Mutating a minibinder against UPF0234 protein CBC42_07230

The target is UPF0234 protein CBC42_07230 from Pseudomonadota, or possibly one domain of it. Its binding site spans helices and loops, and the binder is a helical miniprotein of 63 residues.

Target sequence: MPSFDISIKFDKTEIKNAVQQIEKEISNRFDFKNTAANVSFEDSKIVCVGENDFQIEQIKEIVYQKFGKRKVDVRLLRINEKEHIGGNKIKQVFTLLEGVDPENSKKIVKFIKEQKIKVQASIQGVSIKVSGNKKDMLQSLITILRKNFEQLPLSFDNFRD

Starting binder: DEEIVKKYPKFYKRYAKFLRKKGYSEEEILEKAVAHLSKAVGKKFTEEEVEELKEAFKKLLAQ

In silico complex, binder last:
């Protein structure tokens, strides 16, 4: 029976490569010269450090630029509140979404049911499995899901016959 | 001096635009621009140098 999975995921190698490009630009730009400005990536978090709000804003612009130039969906980013830390520094963490959370999983399954098409959707941990007997119907559903959940970086993969 | 201020005109115009959106006065913007330049070049300016740099930034940002 034809099926696919709905998930939220990112390529860690592409994230690391993007962060390396961000680090290189910070090291070369006049904006950040002789400052503590820094970006790192650990545990699905992009940690940005600056010395003032302007630096944080400039780093954010660089993050979006480097992600835009790579196959990294910026909708993966959740921007946490700024945090003042020691040494007159500001820290802001960008958390990368991983998996579909329970509330969104329920919304997606309910939405699929409301389309009144012959498919089955089941929540499987942090992903959703969708199955049906017609591949054309599944493709149409993917199109509708992308349109109606634009705020989520949904991935549609693990296609099976 | 005036030459060092002119090396990065796009940066200081962007910085001034950001500070205006934050509600800083024109005098505060000049002070912050000089402070940024001092840090970037690794040099503490004298009071005379600060006033000269403020005038140079004022001319640069007069747009």
């Amino acid at each position: 029976m034809p099926s696919f999975d709905i998930s939220i995921k990112f390529d860690k190698t592409e994230i690391k490569n993007a962060v390396q490009q961000i680090e290189k630009e910070i090291s070369n730009r006049f904006d950040f010269k002789n400052t503590a400005a820094n970006v790192s990536f650990e545990d699905s978090k992009i940690v940005c450090v600056g010395e003032n709000d302007f630096q944080i804003e400039q780093i954010k612009e660089i993050v979006y630029q480097k992600f835009g130039k790579r196959k990294v969906d910026v909708r993966l980013l959740r921007i946490n509140e700024k945090e003042h830390i020691g040494g007159n520094k500001i820290k802001q963490v960008f958390t990368l979404l991983e998996g579909v959370d329970p509330e969104n999983s329920k919304k997606i399954v309910k939405f699929i049911k409301e389309q009144k098409i012959k498919v089955q959707a089941s929540i499987q941990g942090v992903s959703i499995k969708v199955s049906g007997n017609k591949k054309d119907m599944l493709q149409s559903l993917i199109t509708i899901l992308r349109k109606n959940f634009e705020q989520l970086p949904l991935s549609f993969d693990n296609f099976r016959d | 001096d005036e030459e060092i201020v002119k090396k990065y005109p796009k940066f200081y115009k962007r910085y001034a635009k950001f500070l205006r959106k934050k509600g800083y006065s024109e005098e505060e913007i000049l002070e912050k621009a000089v402070a940024h330049l001092s840090k970037a070049v690794g040099k503490k300016f004298t009071e005379e140098e600060v006033e000269e740099l403020k005038e140079a930034f004022k001319k640069l940002l007069a747009q």

The target's site offers two aromatic rings, Phe30 and Phe54, among polar residues such as Asn34 and the acidic Asp31, Glu51, Asp53, Glu57 and Glu61. The binder meets them with its first two helices. All structures and binding outcomes here come from prediction, and none is measured. Each variant mutates the best binder so far, called the parent sequence, and is compared with it.

1. Q: Would you expect glycine 42 to isoleucine to help the binder engage the target? A: No, predicted engagement is about the same. Gly42, in a binder loop, only grazes target Asn34. The larger isoleucine rests against that residue, but the added contact brings no clear benefit, and glycine stays.

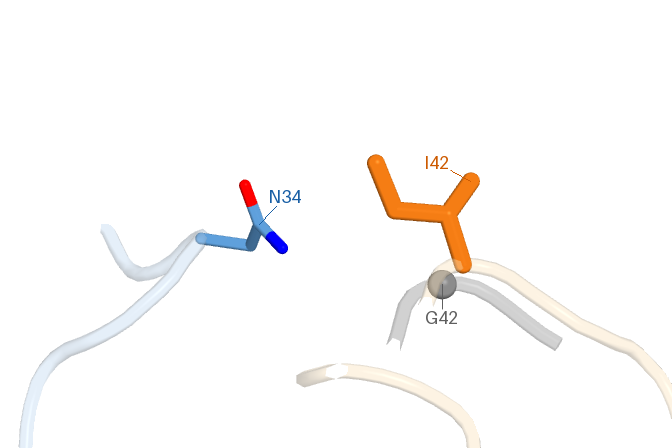
Glycine 42 to isoleucine beside target Asn34, with the old side chain gray, the new one orange and the target residue blue. Only one of the repeated predictions is pictured each time, with dashes for its possible hydrogen bonds; the text counts only contacts that most of the models share.

2. Q: Does valine 41 to isoleucine reduce the binder's hold? A: No, the modelled hold is essentially unaffected. Val41, in the binder's second helix, brushes target Asn34, while isoleucine makes no lasting contact. That light touch seems dispensable, and the parent sequence stands.

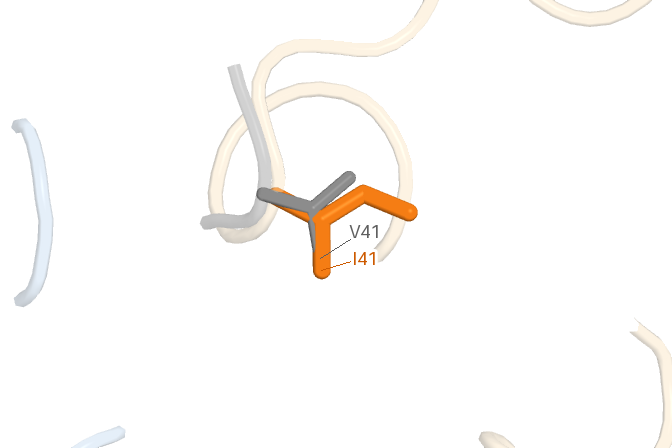
Valine 41 to isoleucine, with no target residue near enough to draw.

3. Q: Do phenylalanine 11 to glutamate and tyrosine 15 to alanine together hurt or help binding? A: They hurt predicted binding and are dropped. On the binder's first helix, Phe11 lies against target Phe30, Asp31 and Phe54, and binder Tyr15 also meets target Phe54. The variant cannot be placed reliably on the target. Losing both rings and bringing a negative charge near target Asp31 are plausible causes, though their effects cannot be separated.

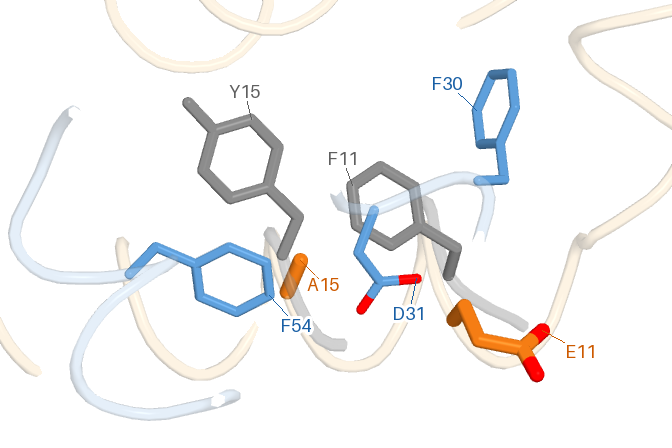
Phenylalanine 11 to glutamate and tyrosine 15 to alanine, laid onto the parent's pose beside target Phe30, Asp31 and Phe54.

4. Q: Should proline 9 to serine help the binder engage? A: Yes, it is predicted to help, and Ser9 enters the parent sequence. Neither residue keeps contact with the target, so contacts do not explain the gain. Proline lacks the backbone NH used in helical hydrogen bonds, and replacing it may steady the first helix.

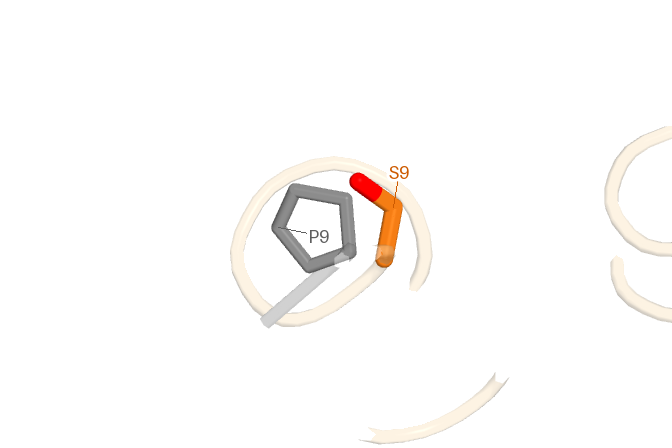
Proline 9 to serine, with no target residue close enough to show.

5. Q: Does lysine 39 to tyrosine loosen the hold? A: Yes, the predicted hold is greatly reduced, so lysine stays. From the second helix, binder Lys39 forms a salt bridge with target Glu51, and it both leans on target Asn34 and hydrogen-bonds to it through the backbone. With tyrosine, the binder's placement becomes uncertain. A neutral ring cannot replace the charge pair and may fit poorly against these target loops.

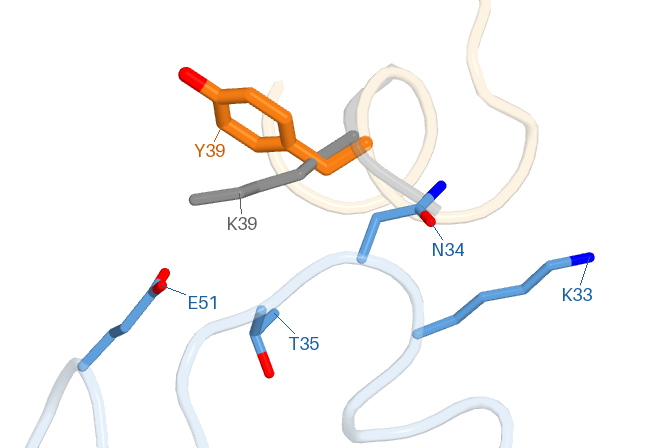
Lysine 39 to tyrosine, laid onto the parent's pose beside target Lys33, Asn34, Thr35 and Glu51.

6. Q: Is binding hurt or helped by tyrosine 8 to leucine with arginine 14 to lysine? A: It is hurt in the prediction, and neither mutation is kept. In the binder's first helix, Tyr8 touches target Phe30, while binder Arg14 pairs with target Asp31 despite the nearby positive charge of target Arg29. The variant has no dependable bound arrangement, and this pair alone cannot show which mutation is responsible.

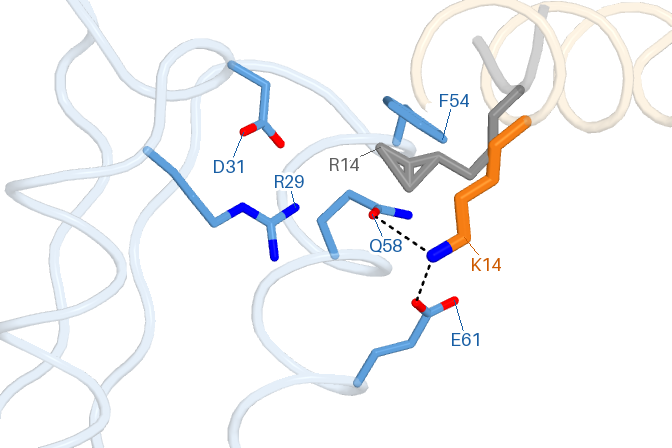
Arginine 14 to lysine among target Arg29, Asp31, Phe54, Gln58 and Glu61.

7. Q: Would you expect tyrosine 8 to histidine to aid engagement? A: Yes, computed engagement improves, and His8 is carried forward. Both side chains lie against target Phe30. The smaller, more polar ring may sit there more comfortably, but the unchanged contact leaves the reason open.

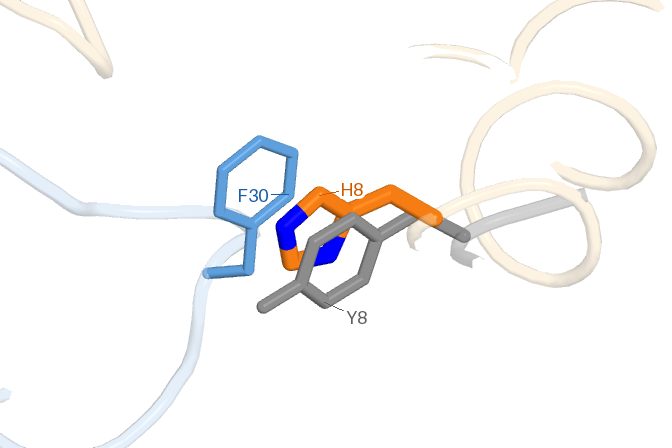
Tyrosine 8 to histidine beside target Phe30.

8. Q: Does arginine 14 to lysine, on its own, weaken the hold? A: No, the predicted hold is about the same, and arginine stays. Lysine trades the salt bridge to target Asp31 for one to target Glu61. It keeps a hydrogen bond to target Gln58 and settles against that residue and target Phe54. Either long, positive side chain seems to serve. This points toward binder Leu8 as the trouble in variant 6, although the parent sequence differs.

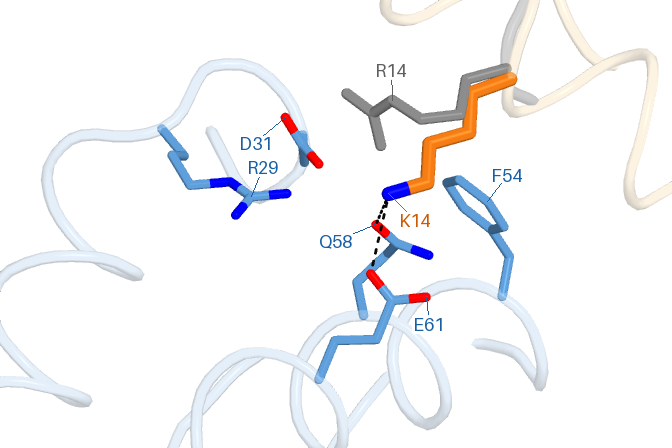
Arginine 14 to lysine with target Arg29, Asp31, Phe54, Gln58 and Glu61.

9. Q: Do leucine 53 to asparagine and alanine 56 to isoleucine hurt or help? A: Together they help predicted binding, and both join the parent sequence. These third-helix positions have no steady contact with the target before or after, but binder Ile4 now reaches target Phe30. The pair may adjust how the binder's helices sit together, and neither mutation can take the credit alone.

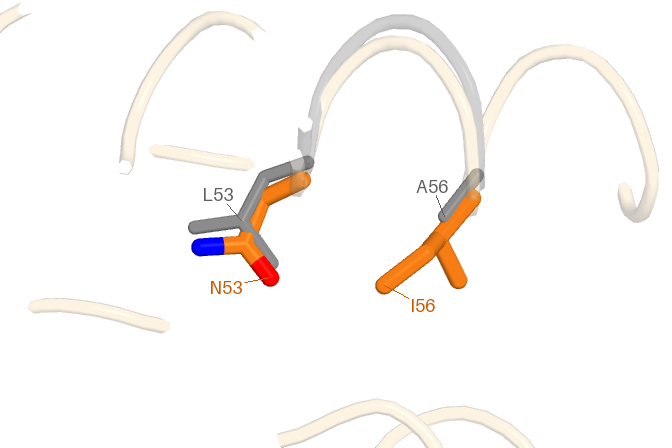
Leucine 53 to asparagine and alanine 56 to isoleucine, with no target residue in drawing range.

10. Q: Would phenylalanine 18 to isoleucine help the binder engage? A: No, it is predicted to hinder engagement severely, and phenylalanine stays. Binder Phe18, on the first helix, spans target Asp53, Phe54 and Glu57, whereas isoleucine reaches only Phe54. Being hydrophobic is apparently not enough here, and the ring's breadth probably matters.

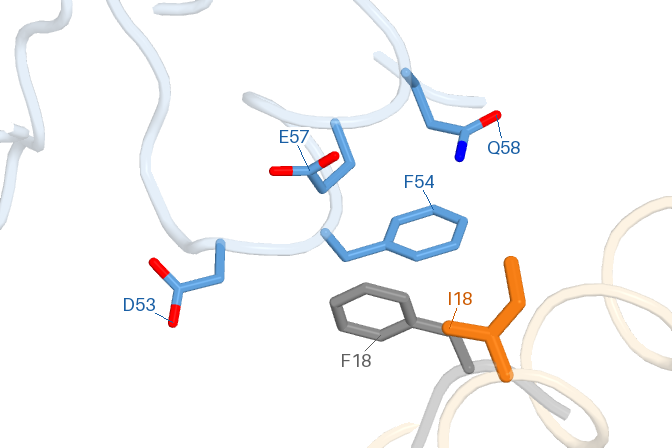
Phenylalanine 18 to isoleucine beside target Asp53, Phe54, Glu57 and Gln58.

11. Q: Does arginine 14 to proline reduce the hold? A: Yes, the modelled hold falls sharply, and the mutation is dropped. Proline loses the salt bridge to target Asp31 and the hydrogen bond to target Gln58, and only skims target Phe54. Binder Phe11 also leaves target Phe30. A new salt bridge from binder Lys22 to target Asp53 and new packing of binder His36 against target Asp31 do not compensate. Besides removing a charge, proline probably distorts the first helix.

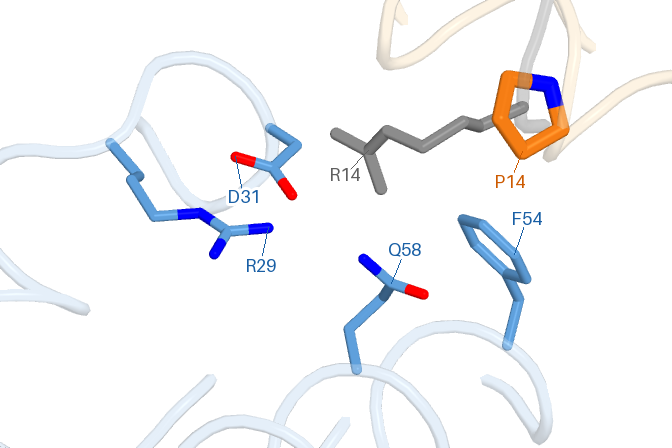
Arginine 14 to proline near target Arg29, Asp31, Phe54 and Gln58.

12. Q: Does alanine 40 to glycine hurt or help binding? A: It hurts predicted binding badly, so alanine stays. Ala40, on the binder's second helix, nestles against target Phe30 and makes a backbone hydrogen bond to target Asn34. The variant finds no convincing position on the target. Glycine removes the methyl group and may also loosen the helix that presents the bond.

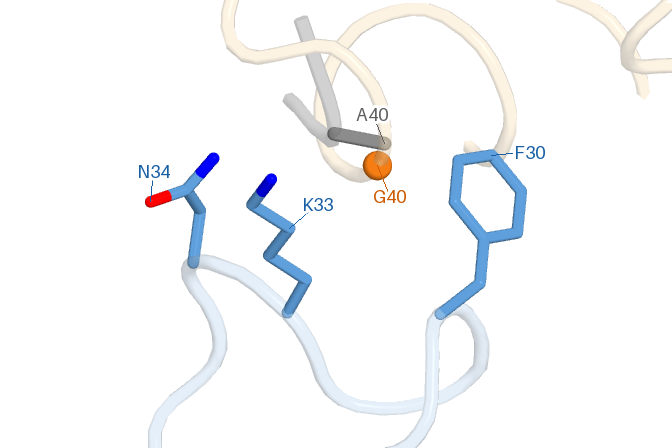
Alanine 40 to glycine beside target Phe30, Lys33 and Asn34.

13. Q: Would you expect histidine 8 to lysine with lysine 39 to asparagine to help engagement? A: No, computed engagement is far poorer, and both are discarded. Binder Lys8 still touches target Phe30. Binder Asn39 keeps the contacts with target Asn34 and adds hydrogen bonds to the target backbone at Lys33 and Asn34, but loses target Thr35 and the salt bridge to target Glu51. As in variant 5, that missing charge pair is a likely cause, though losing the ring at binder position 8 may contribute.

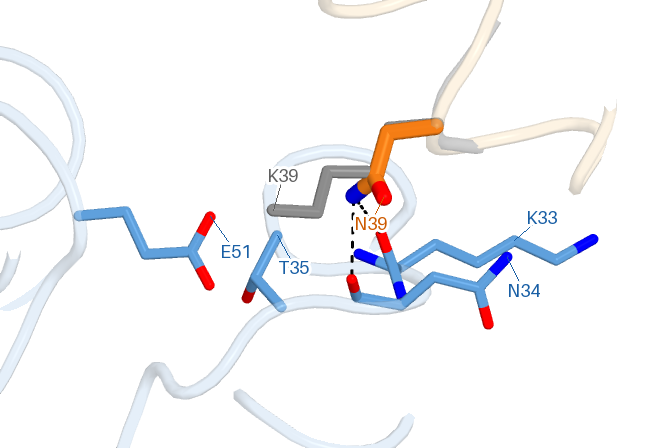
Lysine 39 to asparagine beside target Lys33, Asn34, Thr35 and Glu51.

14. Q: Does alanine 40 to leucine weaken the hold? A: Yes, the predicted hold is much weaker, and alanine again stays. Where alanine fits against target Phe30 and Asn34, leucine gives no trustworthy bound structure. Taken with the glycine variant, this suggests a tight space that suits a methyl group and little more.

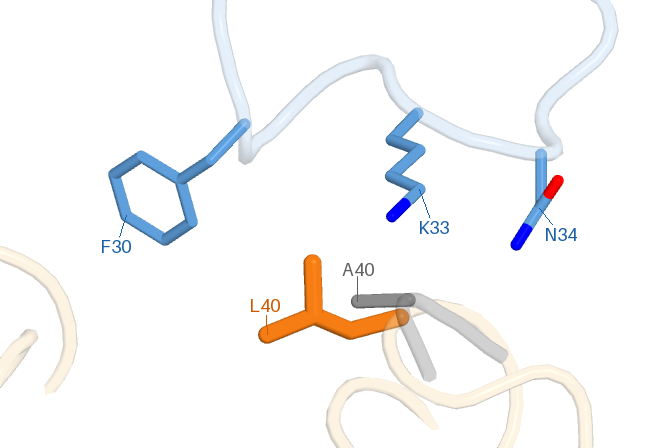
Alanine 40 to leucine beside target Phe30, Lys33 and Asn34.

15. Q: Do alanine 33 to leucine and lysine 58 to arginine hurt or help? A: They help predicted binding, and both are kept. Neither position, in the second and third helices respectively, holds a target contact before or after. Binder Arg14 meanwhile exchanges its bonds to target Asp31 and Gln58 for a salt bridge to target Glu61. Better packing within the binder is possible, but the contacts do not settle the cause or which mutation matters.

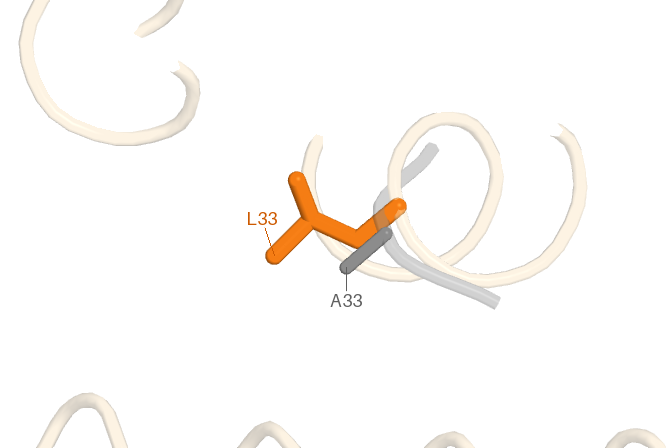
Alanine 33 to leucine, with no target residue near enough to show.

16. Q: Should glutamate 47 to lysine help the binder engage? A: No, predicted engagement seems unaffected, and glutamate stays. Neither residue at this third-helix position has a lasting target contact, so the added positive charge is probably too remote to benefit from the acidic site.

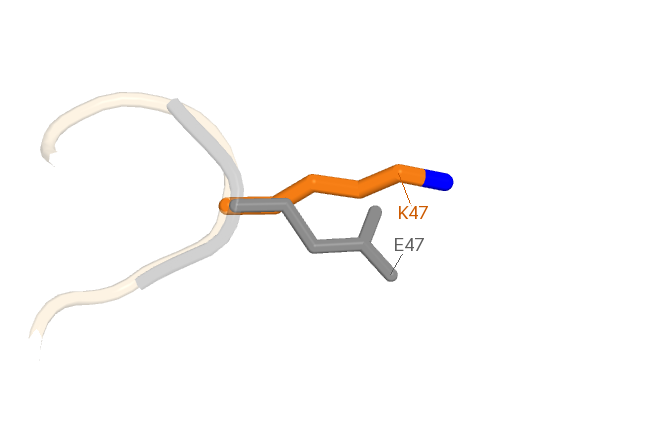
Glutamate 47 to lysine, with no target residue close enough to draw.

The best design overall is variant 15: DEEIVKKHSKFYKRYAKFLRKKGYSEEEILEKLVAHLSKAVGKKFTEEEVEENKEIFRKLLAQ

It is predicted to bind far better than the starting binder, with a confidently modelled interface. Its new residues are His8, Ser9, Leu33, Asn53, Ile56 and Arg58, of which only His8 steadily touches the target.

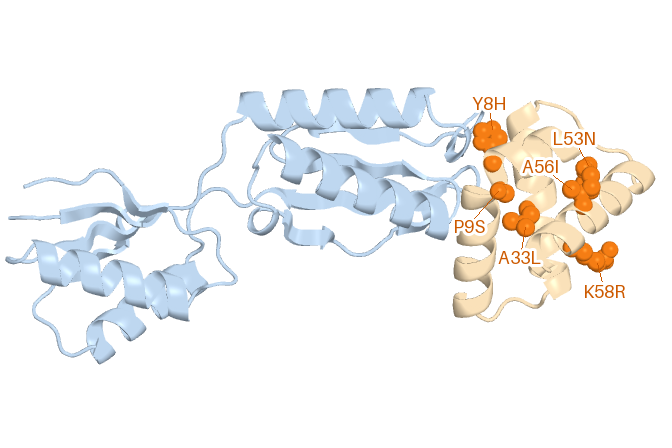
The final complex, with the target pale blue, the binder pale orange and side chains that differ from the start as orange spheres.

The predictions favor a binder that covers both of the target's aromatic rings. Binder Ile4, His8, Phe11, Tyr12, His36 and Ala40 surround target Phe30, while binder Phe11, Tyr15 and Phe18 cover target Phe54. Hydrogen bonds supplement this packing, from binder Tyr15 to target Asn52, from binder His36 to the backbone of target Asp31, and from the binder's backbone at positions 39 and 40 to target Asn34.

On the binder, the favored side chains are histidine at 8, a broad ring at 18, alanine at 40, and aromatics at 11 and 15, which are tested only as a pair. The target's acidic residues suit lysine at binder position 39 and arginine or lysine at 14. Mutations away from the interface can also help, probably by supporting the fold. The predictions disfavor stripping away the binder's interface rings, replacing its Lys39 with a neutral residue, putting proline at 14, and making position 40 either smaller or much bulkier.